Researcher: The target is a bacterial dinitrogenase iron-molybdenum cofactor biosynthesis domain-containing protein: MKVCIPVQENKGLESIAYNHFGSAPFFLIYDLESEQIKVIENEDLHHAHGMCQPLKALGGEMVDAILVGGIGAGALMKLSNQGIKAYRVANETVLKNIERLKRNELAEFSMNNSCDHHDCGH

The starting design is an antibody Fv: VH: EVQLVESGGGLVQPGGSLRLSCAASEITFRFSTLRWVRQAPGKGLEWVSDILTGKLKDYADSVKGRFSISRDNSKNTMYLQMSDLRAEDTAVYYCARYWRQSGTLSAVWGQGTTVTVSS VL: DIQMTQSPASLSASVGDRVTISCQASQDIDYFLNWYQHKPGRAPKLLIFDASNLQTGVPSRFSGSGSGTHFTLTISSLQPEDIATYYCLQFYSGPVTFGGGTKVEIK

Computed backbone of the complex, before any changes:
């Protein structure tokens, strides 16, 4: 499972998770299985207009999830259409947020509250 | 409908031991956080312990070193081993199971089992 | 340890009234807060998770708001079946802690 964590400064796992996806200068791609980190500089920063194309900012990297402090409804819909989940981070380091993700403590962003339990996935 | 059933409560002398069990019949505990919460007579709710995995456990300060939480996923059962019991451990003990799925939280509670510590 | 302070400790209101219960954390706990309803002789019931998410099967008259250190549970139109004690719980860091509870009664 690969996750993307937007950060303002690249300090590896000690980076602070960023509150805004489209305006983050860096993205950390962390592979939960291999524990490897890849860093991507956000080249779309100067054209971040209305929560830019989130997949374009990743430069073609395949990820399963985004860990971020906030995300707009338009960006969330685009990620969801590609099967990418978005989780709400604590205002903590990347490492601590990865630990929370592994413990299943992070809320998942959704367009509404969860679908009612009768109609979800139908 | 999923239901949790606590058992193992009873009357015990100070310094004694009890083991509480929490069992489910229709769910797997795998990937779930399991929790013990207690309520002493006339008091509010108090968190006792959580377990996610055999190594990821935590305890309230009031019970550290005396209580031990464990789980057996093959039996869908959680345990609370209580040792060196004191009068202030007298309470109704509830078990709970939490599981996040697709932006929702499944939360299921038992009806409680009573522990009374008195001489 | 993170201390959770609820207010008021008790309240009485009429059916149909808007009821507001607050919970104050001793430090920033982000969104890691749940609200529970507890009726005598019954198991606790999760109402709100992650500060603001309504649990499945809970009436829409219940809502939660807040983040950081100040959180609110609101019942928009109190019903007779809402007589209970309400608790907040933080799970930001261990040990997990409940608030002291707010007892809600009908006049």
């Amino acid at each position: 499972m690969k996750v993307c964590i937007p950060v303002q400064e690249n300090k590896g796992l000690e980076s602070i998770a960023y509150n805004h996806f489209g305006s983050a200068p860096f993205f950390l791609i962390y592979d939960l299985e291999s524990e490897q980190i890849k860093v991507i500089e956000n080249e779309d920063l100067h054209h971040a207009h209305g929560m830019c194309q989130p997949l374009k900012a990743l430069g073609g990297e395949m990820v399963d999830a985004i860990l971020v402090g906030g995300i707009g409804a338009g960006a969330l819909m685009k990620l969801s259409n590609q099967g990418i989940k978005a989780y709400r981070v604590a205002n903590e380091t990347v490492l601590k947020n990865i630990e929370r993700l592994k413990r299943n403590e992070l809320a998942e962003f959704s367009m509404n509250n969860s679908c009612d339990h009768h109609d979800c996935g139908h | 409908e999923v239901q949790l059933v606590e058992s193992g409560g009873g009357l015990v002398q100070p310094g004694g031991s009890l083991r509480l069990s929490c069992a489910a019949s229709e769910i797997t505990f795998r990937f779930s956080t399991l929790r013990w919460v207690r309520q002493a007579p006339g008091k509010g709710l108090e968190w006792v312990s959580d377990i996610l995995t055999g190594k990821l456990k935590d305890y309230a300060d009031s019970v550290k070193g005396r209580f031990s939480i464990s789980r057996d996923n093959s039996k869908n059962t959680m345990y609370l081993q209580m040792s060196d019991l004191r009068a202030e451990d007298t309470a109704v003990y509830y078990c709970a199971r939490y599981w996040r799925q697709s932006g929702t939280l499944s939360a299921v509670w038992g009806q409680g089992t009573t522990v009374t510590v008195s001489s | 340890d993170i201390q959770m302070t609820q207010s008021p400790a008790s309240l009485s209101a009429s059916v149909g009234d808007r009821v507001t219960i607050s919970c104050q954390a001793s430090q920033d706990i982000d969104y890691f807060l749940n609200w529970y309803q507890h009726k005598p002789g019954r198991a606790p019931k999760l109402l709100i998770f992650d500060a603001s998410n309504l649990q499945t099967g809970v009436p829409s008259r219940f809502s939660g708001s807040g983040s950081g250190t100040h959180f609110t549970l609101t019942i928009s139109s109190l019903q007779p079946e809402d007589i209970a004690t309400y608790y907040c719980l933080q799970f930001y860091s261990g040990p997990v802690t409940f608030g002291g509870g707010t007892k809600v009664e009908i006049k």

How does it sit?

Modeller: All structures and binding effects here are computed, not measured. Numbering is sequential along each chain, with H: for heavy, L: for light and no prefix for the target.

The antibody covers two target loops and a helix end. H:R100 hydrogen-bonds to the backbone of N104 and E105, and H:L52 rests against R103. L:Y31 bonds to the backbone of R88 and A107, while L:F32 lies against A90, R100 and L106.

Researcher: Would L:Y31→Q + L:L54→S + L:Y92→W disrupt binding?

Modeller: Yes, predicted binding suffers badly, and the candidate has no reliable pose. Glutamine may not replace the ring bridging R88 and A107, and tryptophan lacks the hydroxyl L:Y92 offers E92. L:L54 has no steady contact to lose.

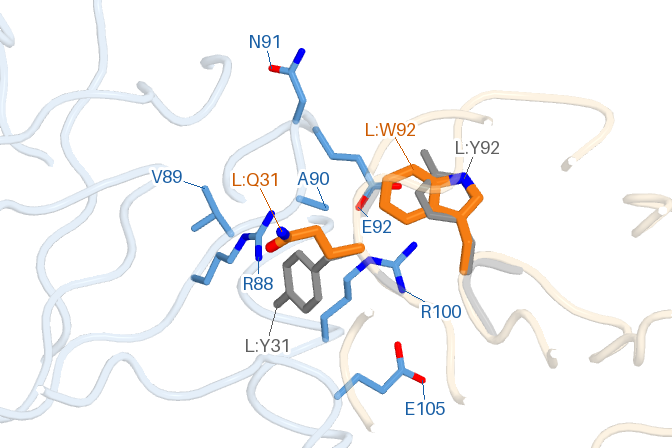
L:Y92→W and L:Y31→Q overlaid on the earlier pose near R88, E92 and R100, with old side chains gray, new ones orange and target residues blue. Only one of the repeated predictions is pictured each time, with dashes for its possible hydrogen bonds; the text follows the consensus of the predictions, so the two can differ.

Researcher: Does binding rise after H:L52→S + H:G54→S + L:D30→E?

Modeller: Yes, it is predicted to rise, and these changes carry forward. The longer L:E30 keeps the bond to N91's backbone and adds packing against that residue. This may outweigh reduced contact between H:S52 and R103 and L:Y92's loss of E92, though no change is isolated.

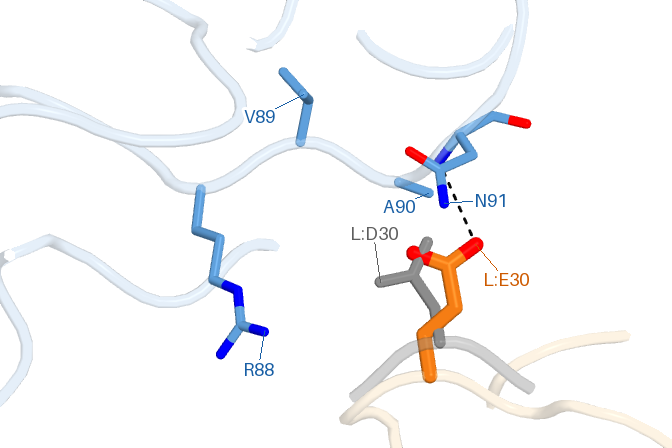
L:D30→E beside A90 and N91.

Researcher: Is the effect of H:F31→Y + H:R100→M on affinity positive, negative or null?

Modeller: Strongly negative in the prediction, with no dependable pose. H:F31 only grazes N104, so the likelier cause is methionine's inability to donate arginine's hydrogen bonds to the target backbone.

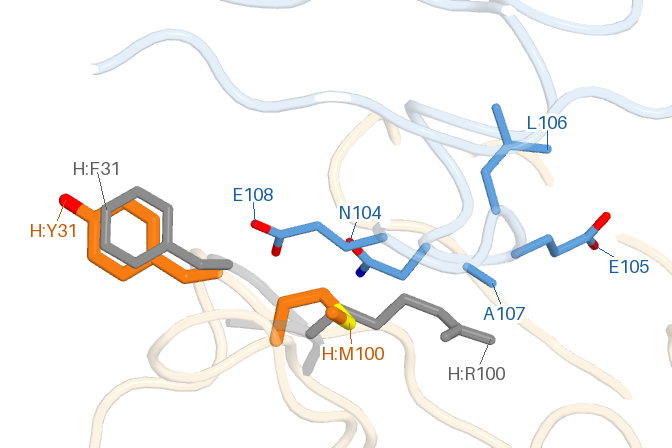
H:R100→M and H:F31→Y overlaid on the earlier pose near N104 to E108.

Researcher: Would H:F31→Y + H:T53→N tighten or loosen the grip?

Modeller: Neither, likely: predicted binding roughly matches the best design so far, which stays. H:Y31 gains a backbone hydrogen bond to N104 while H:N53 loses threonine's bond to K102, perhaps an even trade.

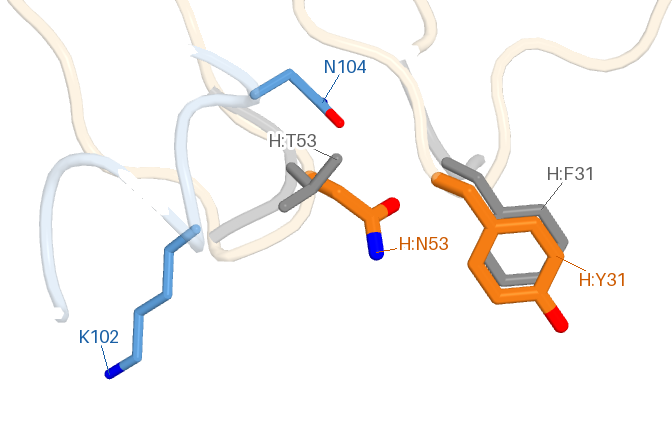
H:T53→N and H:F31→Y beside K102 and N104.

Researcher: Would H:S54→I + L:Y31→N disrupt binding?

Modeller: Yes, severely in the model, leaving the pose uncertain. H:S54 has no steady contact, so suspicion falls on asparagine being too short to bridge R88 and A107.

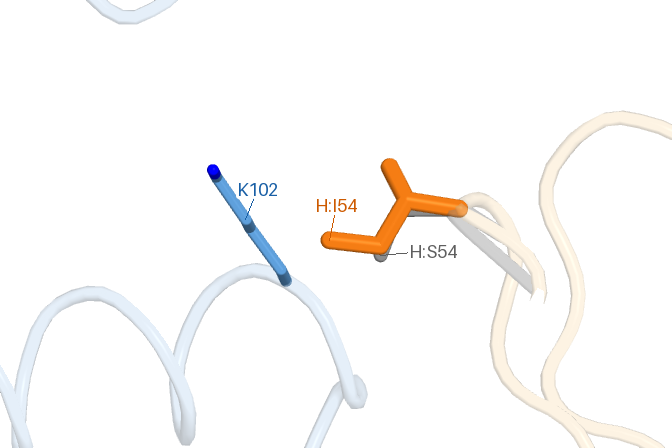
H:S54→I overlaid on the earlier pose near K102.

Researcher: Does binding rise after H:R100→Y + H:S102→N + L:N53→Q?

Modeller: No, predicted binding falls sharply, without a convincing pose. Tyrosine probably cannot reproduce arginine's bonds to the loop. H:S102's backbone bond to E108 may also suffer, whereas L:N53 only brushes N113.

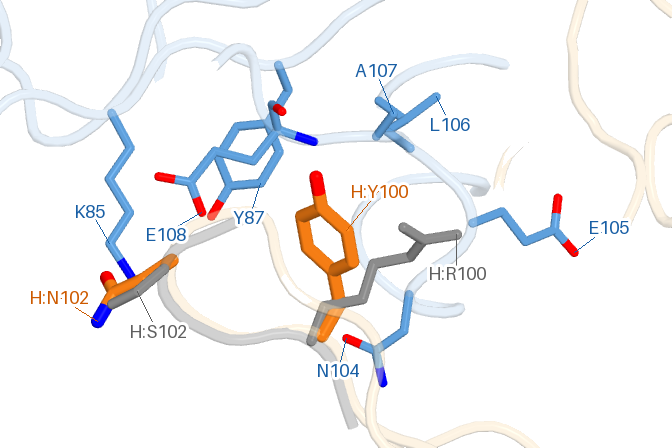
H:R100→Y and H:S102→N overlaid on the earlier pose near N104 to E108.

Researcher: Is the effect of H:S54→Q + L:D50→N positive, negative or null?

Modeller: Very negative for computed affinity, and no clear pose emerges. L:D50 lies against A107 and loses its charge, but the contacts do not explain so large a drop.

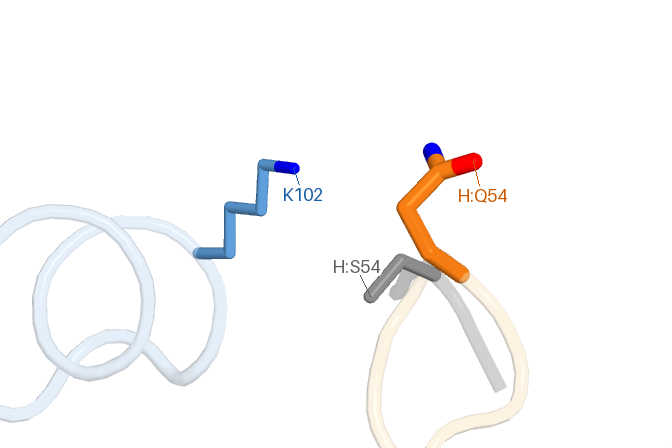
H:S54→Q overlaid on the earlier pose near K102.

Researcher: Would H:S102→K + L:E30→Y + L:Y31→F tighten or loosen the grip?

Modeller: Loosen it greatly, the prediction says, with no trustworthy pose. Phenylalanine keeps L:Y31's ring without its hydroxyl, suggesting that hydrogen bonding matters there. The other changes also endanger bonds to E108 and N91.

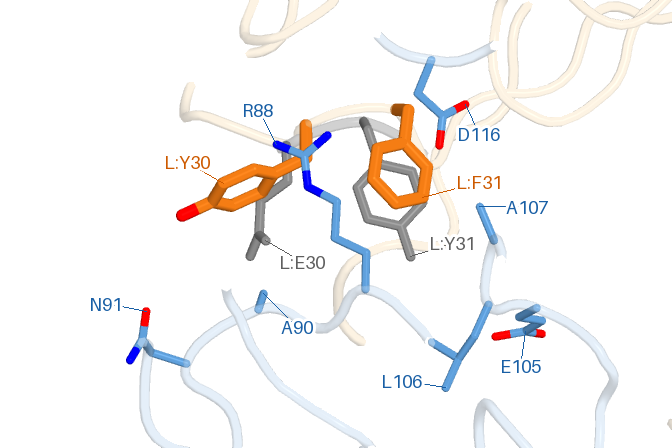
L:Y31→F and L:E30→Y beside R88, N91 and A107.

Researcher: Would H:T53→D + L:F32→W disrupt binding?

Modeller: Yes, modelled binding is far weaker and the pose unresolved. Tryptophan may crowd phenylalanine's niche among A90, R100, E105 and L106, and aspartate cannot donate threonine's hydrogen bond to K102's backbone.

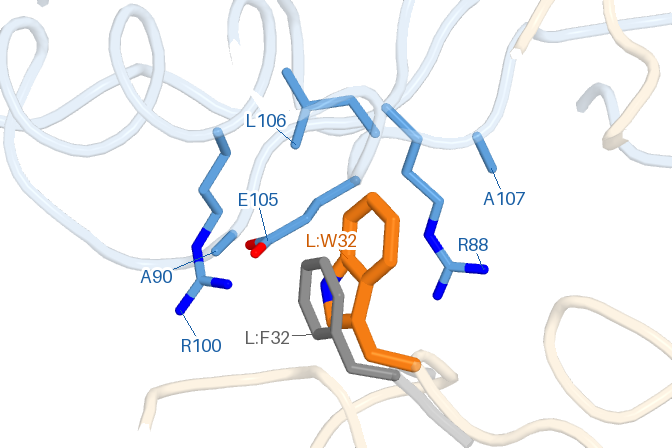
L:F32→W overlaid on the earlier pose near A90, R100 and L106.

Researcher: Does binding rise after H:F31→N + H:S32→D?

Modeller: Yes, predicted binding rises, making this the best design so far. H:N31 still only grazes N104, but H:D32 gains a backbone hydrogen bond to it, and H:L56 picks up R103. The pair may help by settling the antibody loop.

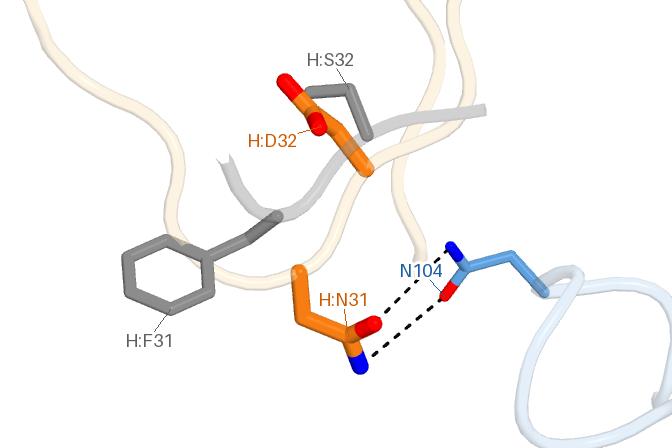
H:F31→N and H:S32→D beside N104.

Researcher: Is the effect of H:L56→W + L:F32→H positive, negative or null?

Modeller: Heavily negative for predicted affinity. Histidine bonds to E105's backbone but gives up phenylalanine's packing, apparently a poor exchange in a partly nonpolar niche. H:W56 keeps R103 but loses K102, the pose shifts, and L:E30 loses its packing against A90 and N91.

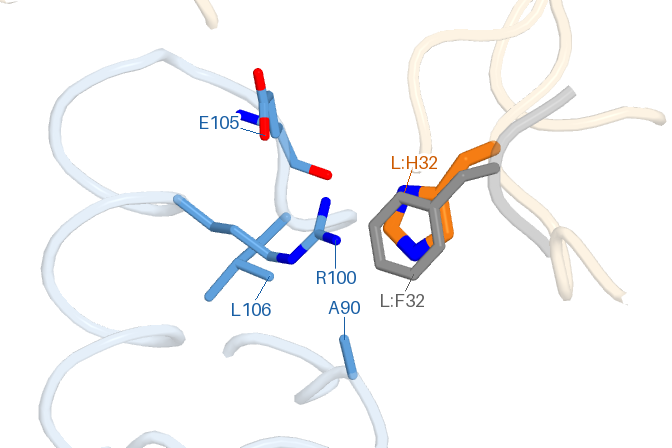
L:F32→H among A90, R100, E105 and L106.

Researcher: Would H:Y98→F + H:R100→Y + L:F91→L tighten or loosen the grip?

Modeller: It is expected to loosen greatly, with no credible pose. Losing arginine's bonds, now to the backbone of N104 and L106, is a plausible cause. L:F91's packing against E105 and H:Y98's faint contacts are also at stake.

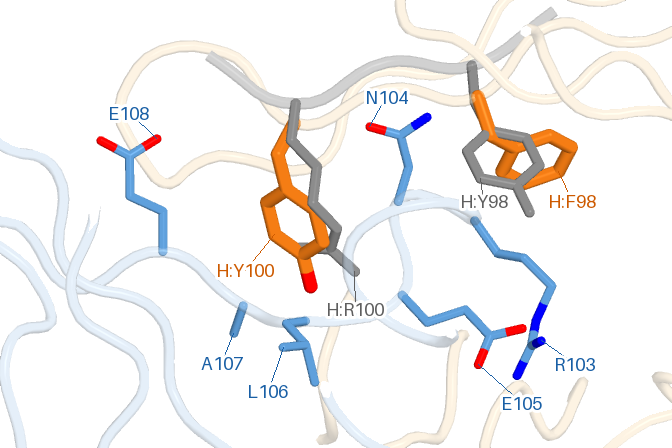
H:R100→Y and H:Y98→F overlaid on the earlier pose near R103, N104 and L106.

Researcher: Would H:N31→I + L:F91→I disrupt binding?

Modeller: Yes, predicted binding drops steeply, and the candidate cannot be placed reliably. Branched isoleucine may fit against E105 less well than L:F91's flat ring, or suit polar N104 less well than H:N31 does.

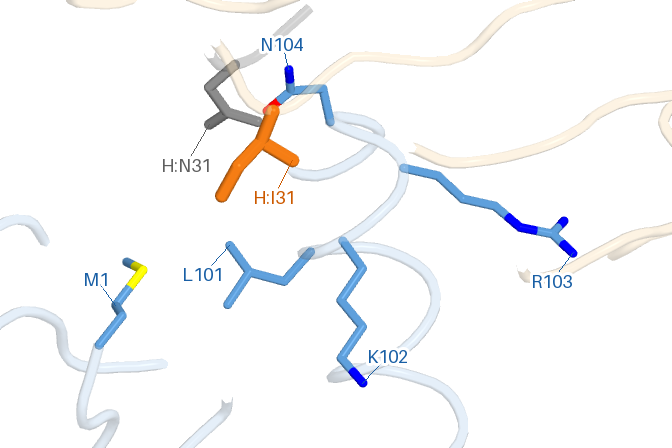
H:N31→I with M1 and L101 to N104.

Researcher: Does binding rise after H:L56→Q + L:N53→A?

Modeller: No, it falls in the model. Leucine lies against K102 and R103, probably along their nonpolar stems, whereas glutamine merely skims R103. Neither L:N53 nor its replacement makes steady contact, and a regained bond from H:R100 to E105 does not compensate.

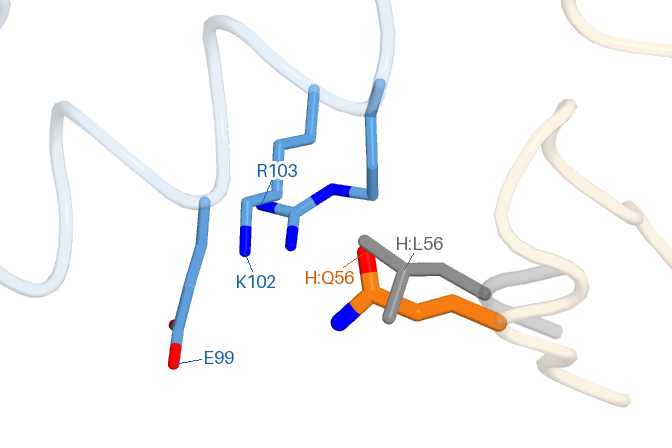
H:L56→Q beside E99, K102 and R103.

Researcher: Is the effect of H:N31→L + L:F32→R + L:N53→K positive, negative or null?

Modeller: Sharply negative, as computed. L:R32 bonds to E105's backbone but brings positive charge near the target's R100, probably repelling it, and L:E30 loses A90 and N91. New contacts, including H:L31 against the target's M1 and L32, do not make up the difference.

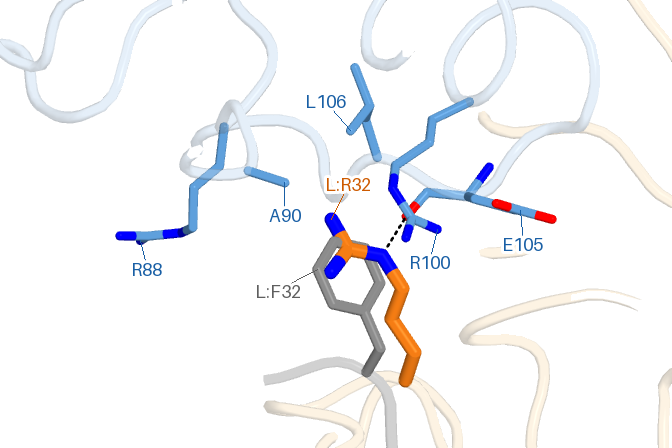
L:F32→R beside A90, R100 and E105.

Researcher: Would H:L56→V + H:R100→K tighten or loosen the grip?

Modeller: Loosen it, by the prediction. Valine loses K102 and R103, seemingly for lack of reach. Lysine keeps the charge and the bond to L106 but drops the one to N104, suggesting that arginine's multiple donors matter.

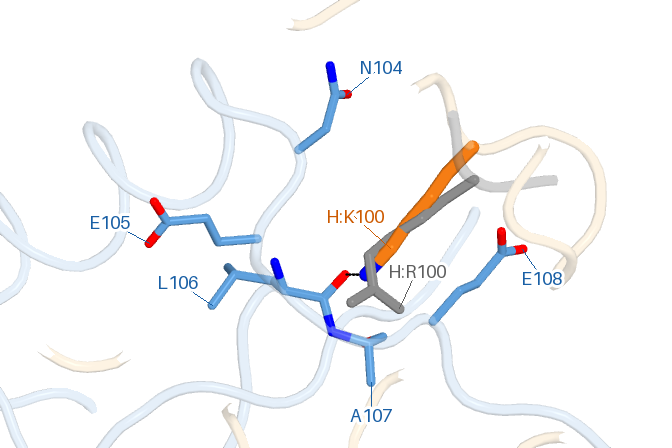
H:R100→K beside N104, E105 and L106.

Researcher: Would H:F29→S + L:V96→K disrupt binding?

Modeller: No, it enhances predicted binding, and both changes stay. Where valine has no steady contact, L:K96 forms a salt bridge with E105, which may outweigh its closeness to positive R103. H:L56 also gains E99, and H:Y98 settles against N104. H:S29, like the phenylalanine before it, makes no steady contact but could help indirectly.

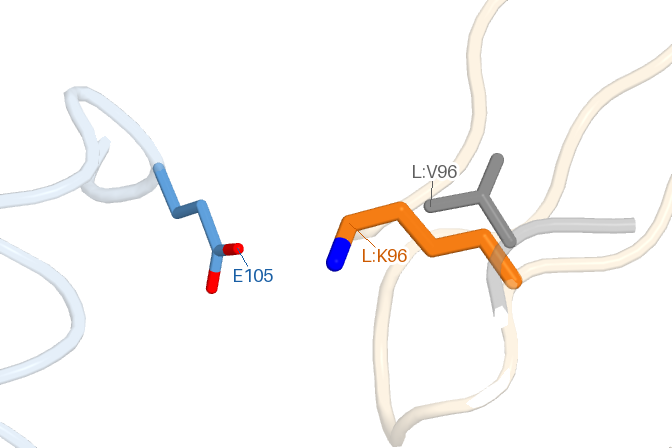
L:V96→K beside E105.

Researcher: Which design is best overall?

Modeller: The one carrying H:F29→S + H:F31→N + H:S32→D + H:L52→S + H:G54→S + L:D30→E + L:V96→K. It is predicted to bind far better than the start, with a confidently modelled interface: VH: EVQLVESGGGLVQPGGSLRLSCAASEITSRNDTLRWVRQAPGKGLEWVSDISTSKLKDYADSVKGRFSISRDNSKNTMYLQMSDLRAEDTAVYYCARYWRQSGTLSAVWGQGTTVTVSS VL: DIQMTQSPASLSASVGDRVTISCQASQDIEYFLNWYQHKPGRAPKLLIFDASNLQTGVPSRFSGSGSGTHFTLTISSLQPEDIATYYCLQFYSGPKTFGGGTKVEIK

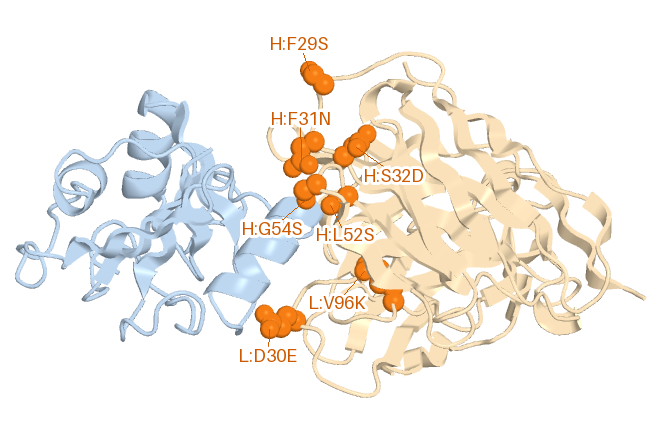
The final complex, with the target pale blue, the binder pale orange and side chains that differ from the start as orange spheres.

Researcher: What does this target want from a binder?

Modeller: The predictions favor hydrogen bonds to its exposed backbone, from arginine at H:100 to N104 and L106, and from tyrosine at L:31 to R88 and A107. Around these they favor fitted packing: phenylalanine at L:32 and L:91, leucine at H:56 along the helix end, and glutamate at L:30 against A90 and N91. Small polar residues at H:31 and H:32 appear to suit N104, and lysine at L:96 pairs with E105.

They disfavor replacing H:R100, L:Y31 or L:D50 even with close relatives, putting a bulkier, polar or positive side chain at L:32, and making H:56 shorter, polar or much larger. Because every candidate combines changes, these preferences for single positions remain inferences.